# Shaping a nanobody against a Porphyromonas barrel protein

The target is a stress-response A/B barrel domain-containing protein from Porphyromonas, possibly just one domain of it.

Target sequence: MALKHYVLFGFQTEISEEKKRGLLKDIQKDFHNLPEQIVELQDLRIEININPNEQYDFILIATVADLSALSIYAKHEAHQILVQKYIKPYCSLRACVDTQE

The site centers on the target's K88–C91 loop and the strand that follows, flanked by Q12, E14 and K19. The binder is a 122-residue nanobody, numbered sequentially rather than by an antibody scheme.

Starting binder: QVQLQESGGGLVQPGGSLRLSCSASGSSFSELNMGWYRQALGKQRELVANILINGETLYIDSVKGRFTISRDNAKNMVYLQMNSLKPEDTAVYFCNAKDNDFDEGNRIYYYWGQGTQVTVSS

Predicted structure:
Amino acid sequence: MALKHYVLFGFQTEISEEKKRGLLKDIQKDFHNLPEQIVELQDLRIEININPNEQYDFILIATVADLSALSIYAKHEAHQILVQKYIKPYCSLRACVDTQE
Amino acid sequence: QVQLQESGGGLVQPGGSLRLSCSASGSSFSELNMGWYRQALGKQRELVANILINGETLYIDSVKGRFTISRDNAKNMVYLQMNSLKPEDTAVYFCNAKDNDFDEGNRIYYYWGQGTQVTVSS
Repeated sequence: MALKHYVLFGFQTEISEEKKRGLLKDIQKDFHNLPEQIVELQDLRIEININPNEQYDFILIATVADLSALSIYAKHEAHQILVQKYIKPYCSLRACVDTQE
Repeated sequence: QVQLQESGGGLVQPGGSLRLSCSASGSSFSELNMGWYRQALGKQRELVANILINGETLYIDSVKGRFTISRDNAKNMVYLQMNSLKPEDTAVYFCNAKDNDFDEGNRIYYYWGQGTQVTVSS
């Protein structure tokens, strides 16, 4: 039984397309390393939006055991470093749903 | 909680300059994306410039090269230097702060000042 944490993110509209492409590459690389650093994080994937008519730029998909594990992942220093580096300065849109299988 | 207060507006001739200031009180100023917006009579509020927590700046095209946003984290201040002012720049200017509290329910809190009038006319 696992919990899936889905988060859609959108960048500020004033960021150039070239900058967005660079951010997306770096975000994908750095976030994919988190499962090696956070034992409660079973898997993490960043998938990039390819439809220019949609307002979100990427989705984060994290797999954890339950809501307690989700809280530990969310507060973990390794995760917070990436939030401060990529999410707080550049993102203006966020939506989230948590599901359980 | 963030409180914002603007100053520096006024009446100026075309081609003139003004410097707007925004004083912020409350915690964690250095963690807020700051910006200036403006609202002309009968129009919707529009972004003018942002300055991000990492110091990076963003401008709308109509003000690039004429306006400069800056911040002083030690003094909790944001500034908008407006040069080569045009009648089209006439508006109420609002300071804005964005607090991305993504850890607690995925919300962005927006804080606004009361505004300062800038009038550009001969």

Every structure and binding outcome here is computed, not measured. Each candidate mutates the best design so far and is compared with it. Residues belong to the binder unless marked as the target's.

## 1. L52F, I53V and N106D

Problem: How do these mutations affect the starting binder?

Solution: The candidate probably underperforms it by far. In CDR2, L52 originally rests against target Y90 and I53 against target K88 and P89, while CDR3's N106 hydrogen-bonds to target R94. Aspartate might seem a natural partner for arginine, but the variant has no reliable pose, and no single mutation can be blamed.

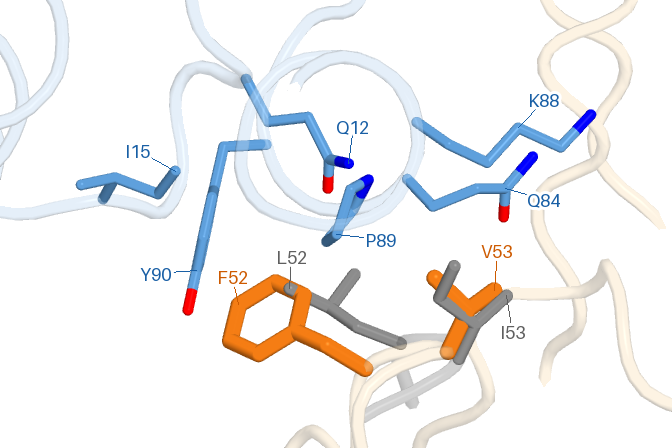
L52F and I53V near target K88, P89 and Y90, with old side chains gray, new ones orange and target residues blue. In every panel, a dashed line is a polar contact in that particular model; some don't hold up in repeat predictions, and the text doesn't count them.

## 2. N33E, I53E and D99L

Problem: Which way does affinity move with this trio?

Solution: Sharply downward, by prediction, with no dependable pose. CDR1's N33 normally hydrogen-bonds to the backbone of target K88 and P89, while D99 has no steady contact. Glutamate cannot donate such bonds, and at 53 it puts charge into a nonpolar contact. Either could hurt.

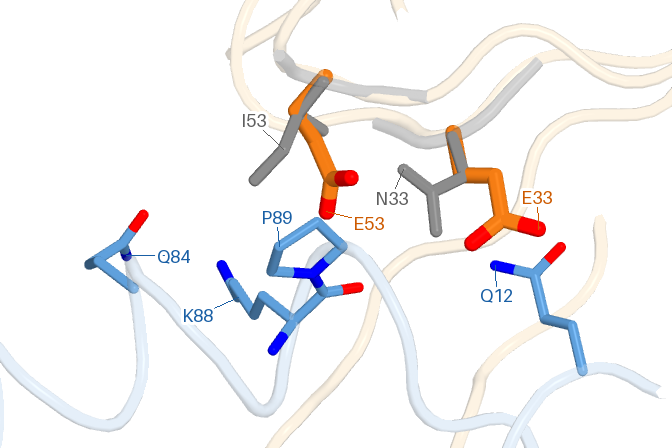
N33E and I53E laid onto the earlier pose, near target K88 and P89.

## 3. S28N, L58I and K98R

Problem: Gain, loss or no change from these mutations?

Solution: A predicted gain, and all three carry forward. Position 28 stays off the interface, and I58 meets target E14 as leucine did. Where K98 had no steady partner, CDR3's R98 hydrogen-bonds to target Q12 and the backbone of target P89 and C91, and leans on target S92.

Arginine's branched tip can donate several bonds, making it the likeliest contributor, though it is not tested alone. Elsewhere, Y110 gains a bond to the target S92 backbone, while D103 and N106 lose theirs to target Q80 and R94.

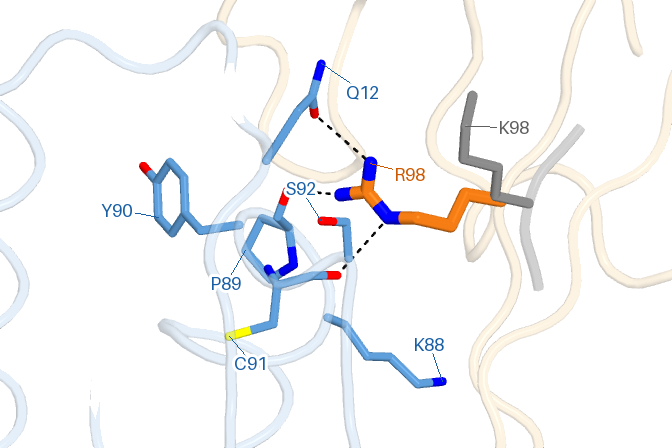
K98R near target Q12, P89, C91 and S92.

## 4. L52I, N106H and Y110F

Problem: Is this variant a stronger or weaker binder?

Solution: Much weaker in the model, which cannot place it confidently. The mutations reshape L52's contact with target P89 and Y90, put a ring where N106 meets target R94, and remove Y110's hydrogen-bonding hydroxyl. Their effects cannot be separated.

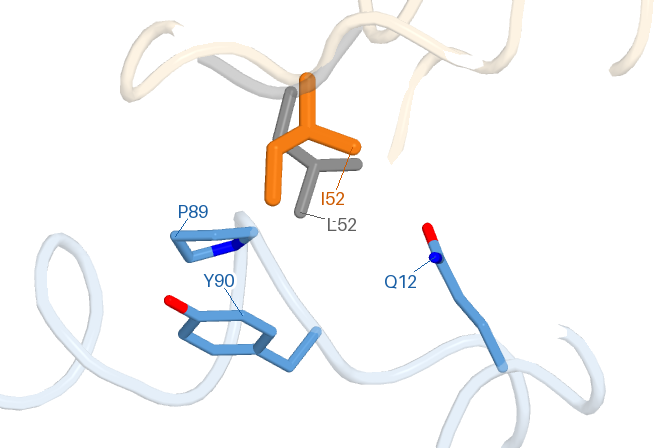
L52I beside target P89 and Y90.

## 5. L52Y, R98S and Y110N

Problem: Is this combination worth pursuing for binding?

Solution: No, it is predicted to bind far worse, without a settled pose. Serine is probably too short for R98's bonds to the target loop, and tyrosine may crowd L52's place by target Y90. Asparagine also shortens Y110's reach toward target S92.

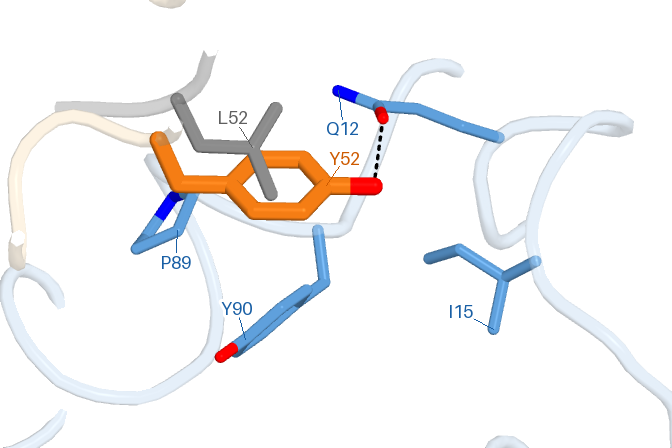
L52Y near target Q12, P89 and Y90.

## 6. N33Y

Problem: With N33Y swapped in, does the binder hold on any differently?

Solution: Yes, its predicted hold falls steeply. N33 hydrogen-bonds to the target K88 backbone, and replacing it alone leaves no trustworthy pose. A compact amide probably fits against this loop where a large ring cannot.

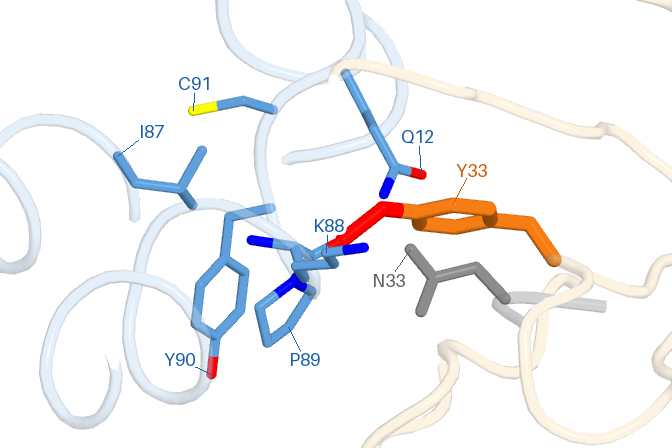
N33Y beside target Q12, K88 and P89.

## 7. I53L, N54K and R98S

Problem: How does this set compare with the best design so far?

Solution: It probably falls far short, and its pose is uncertain. The mutations alter I53's fit against target K88 and P89, replace N54's hydrogen bond to target Y90, and again remove R98. Lysine at 54 might also be repelled by target K88.

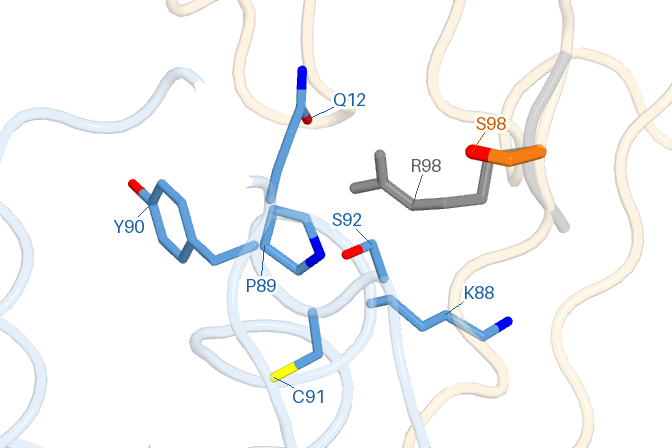
R98S laid onto the earlier pose, near target Q12, P89 and C91.

## 8. E31D, D99T and I108L

Problem: Where does affinity go with these mutations?

Solution: Strongly upward, by prediction, so all three are kept. Shortening CDR1's E31 gives up its salt bridge with target K88, which D101 now pairs with instead. T99, like D99, has no steady contact. L108 keeps isoleucine's contact with target S92 but leaves target L93, while F102 newly presses against target C91 and S92.

N33, L52 and R98 each give up some contact with the target loop. CDR3 may simply seat better overall, but the credit belongs to the set.

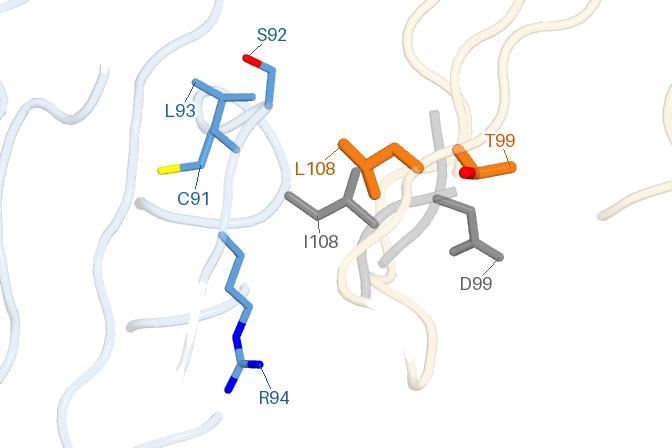
I108L and D99T near target C91, S92, L93 and R94.

## 9. I53F, E56G and I58S

Problem: Do these CDR2 mutations bring a gain, a loss or neither?

Solution: A large predicted loss, with no convincing pose. E56 forms a salt bridge with target K19 and a hydrogen bond with target Y90, and glycine can replace neither. Serine offers less surface to target E14 than I58, and phenylalanine may crowd target K88 and P89.

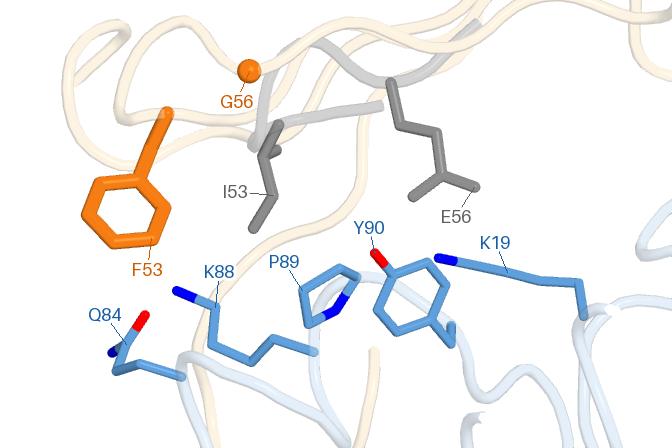
I53F and E56G near target K19, K88, P89 and Y90.

## 10. L108V

Problem: Does L108V make a stronger or weaker binder?

Solution: Far weaker, the model predicts. Valine still touches target S92, but D101 loses its salt bridge with target K88 and F102 leaves target C91, despite new backbone bonds elsewhere. Leucine, which branches farther from the backbone, may support CDR3's arrangement better.

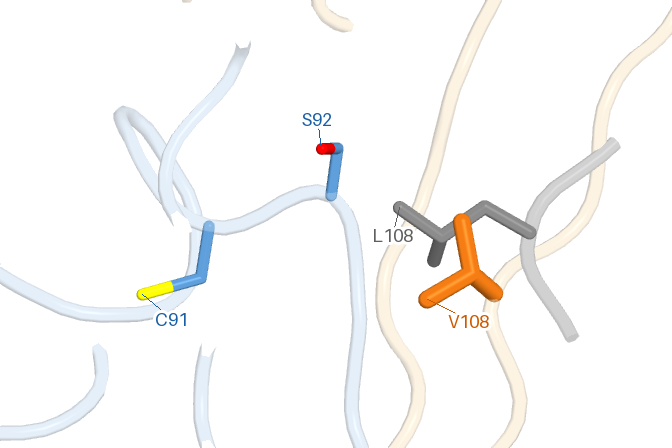
L108V beside target C91 and S92.

## 11. N50V, N100D and F102W

Problem: Is this candidate worth following up?

Solution: No, predicted binding is much worse. Valine forfeits N50's hydrogen bond to target Q12 and only grazes it. D100 turns asparagine's contact with target K88 into a salt bridge, but D101 loses its own. W102 keeps target R94 while trading target C91–L93 for target F9, V83, I87 and K88. Added contacts need not mean a better fit.

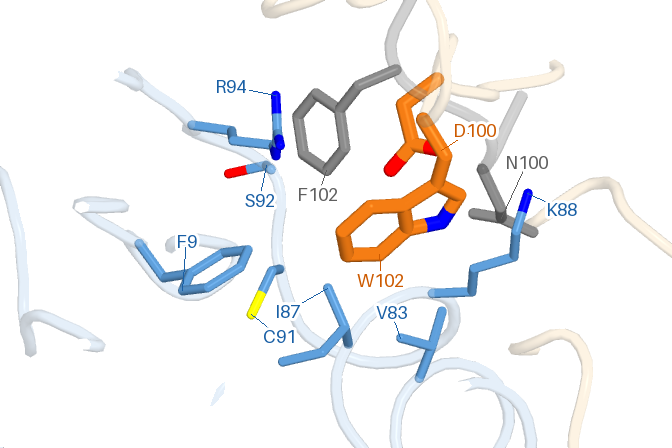
F102W and N100D near target F9, V83, I87, K88 and R94.

## 12. E56T, N100D and D101Q

Problem: Do these swaps change the binder's grip?

Solution: Yes, the modelled grip is far poorer and the pose unresolved. Neutralizing E56 and D101 removes their salt bridges with target K19 and K88. Aspartate at 100, beside target K88, apparently cannot compensate.

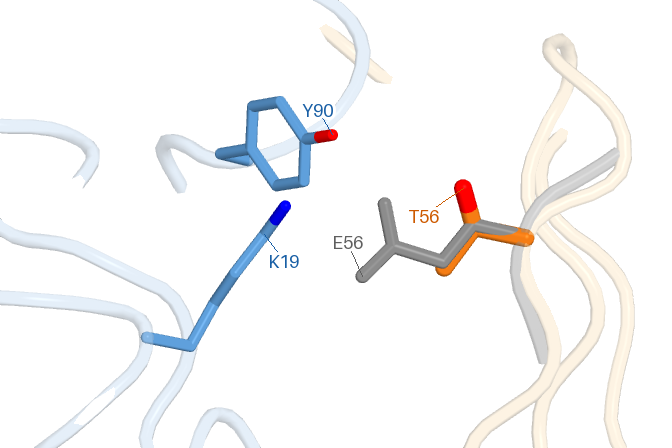
E56T laid onto the earlier pose, near target K19 and Y90.

## 13. N50G, I58G and L108I

Problem: How does the binder fare with this trio?

Solution: It probably does far worse. The glycines only brush target E14, giving up N50's bond to target Q12 and I58's packing, and may loosen CDR2. Isoleucine at 108 still meets target S92. R98 pairs with target E14 and leaves the target loop backbone, though that shift need not be the cause.

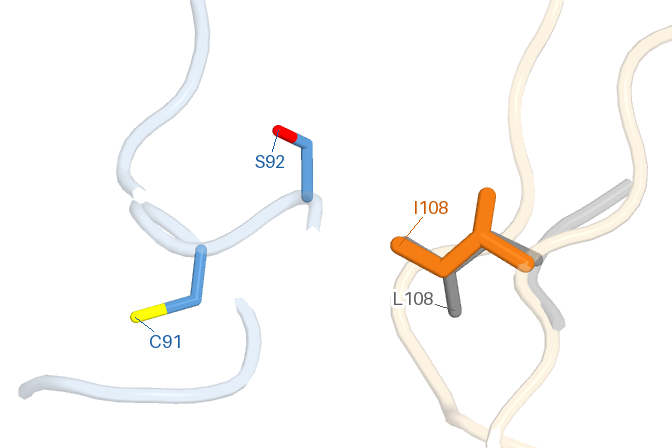
L108I beside target C91 and S92.

## 14. E56S, I58K and L108Y

Problem: Which direction does affinity take here?

Solution: Steeply downward in the prediction, with no reliable pose. Lysine at 58 could in principle pair with target E14, but the candidate also removes E56's charge opposite target K19 and puts a bulky ring against target S92.

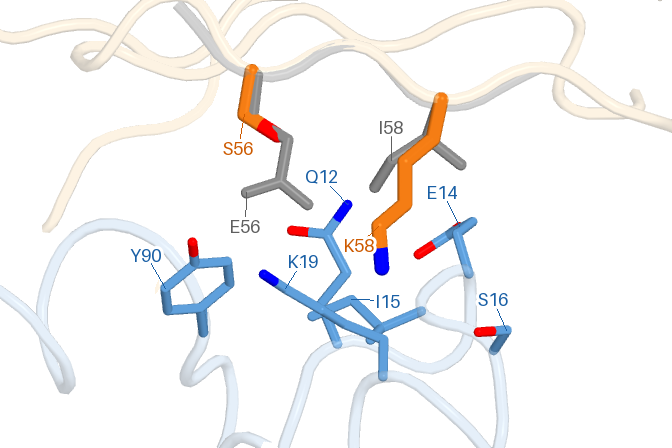
I58K and E56S laid onto the earlier pose, near target E14, K19 and Y90.

## 15. L52H, N54Y and E56G

Problem: Gain, loss or no change from this CDR2 set?

Solution: A heavy predicted loss, and no pose can be trusted. All three original residues contact target Y90: L52 by packing, N54 by hydrogen bonding and E56 by both. Changing them together probably dismantles that cradle.

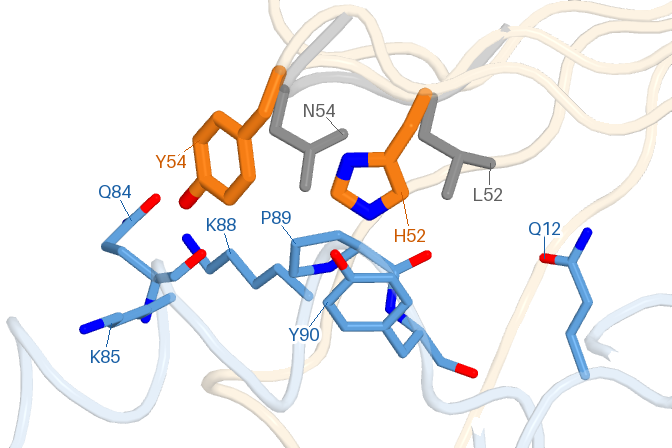
L52H and N54Y laid onto the earlier pose, near target K88, P89 and Y90.

## 16. Y110E

Problem: Is the Y110E variant stronger or weaker?

Solution: Stronger, by prediction, and it is kept. Y110 by now only skims target S92, and glutamate has no steady target contact. R98 trades its bonds to target Q12 and the loop backbone for a salt bridge with target E14. I58 gains target I15, and N100's backbone bonds to target K88. The benefit looks indirect, and the contacts do not establish its cause.

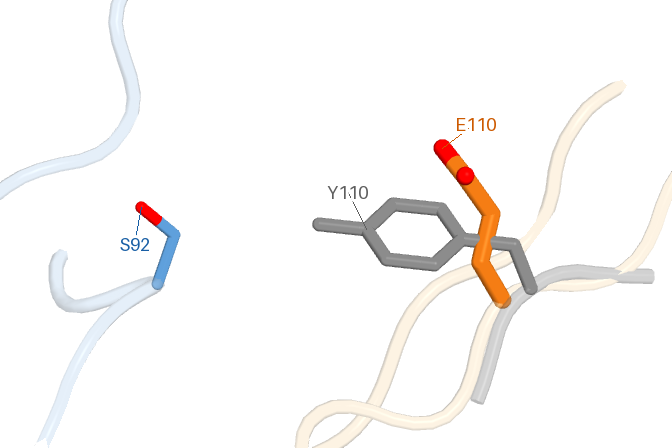
Y110E near target S92.

## What this target wants

The best design overall carries S28N, E31D, L58I, K98R, D99T, I108L and Y110E. It has a confidently modelled interface and is predicted to bind far better than the start.

Final binder: QVQLQESGGGLVQPGGSLRLSCSASGSNFSDLNMGWYRQALGKQRELVANILINGETIYIDSVKGRFTISRDNAKNMVYLQMNSLKPEDTAVYFCNARTNDFDEGNRLYEYWGQGTQVTVSS

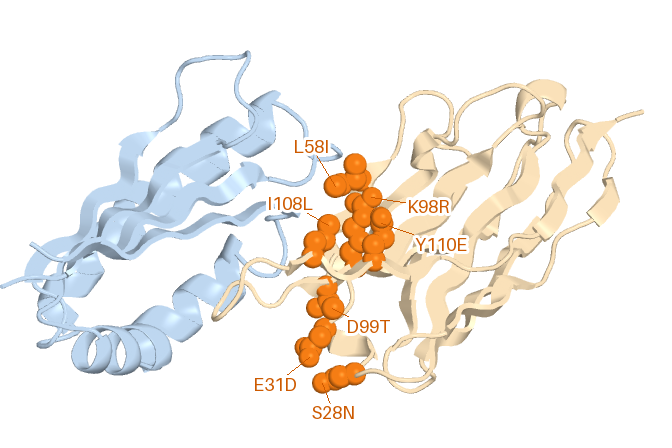
The final complex, with the target pale blue, the binder pale orange and mutated side chains as orange spheres.

The predictions favor compact amides at N33 and N50 for target Q12, with N33 and N100 also bonding to the target's K88–C91 backbone. They favor aliphatic L52 and I53 against that loop, N54 for target Y90, and an acidic E56 for target K19. Arginine at 98 and aliphatic I58 meet target E14, alongside framework residues Y37 and L47.

Along the target strand, the models favor aromatic F102, leucine at 108 and N106 facing target R94. An acidic CDR3 residue, D103 in the final model, pairs with target K88, and glutamate beats tyrosine at 110.

The clearest things to avoid are tyrosine at 33 and valine at 108, each tested alone. Rings at 52 or 53, serine at 98, and replacements at 50 or 56 also accompany large predicted losses, but only in combinations, so those warnings are less certain.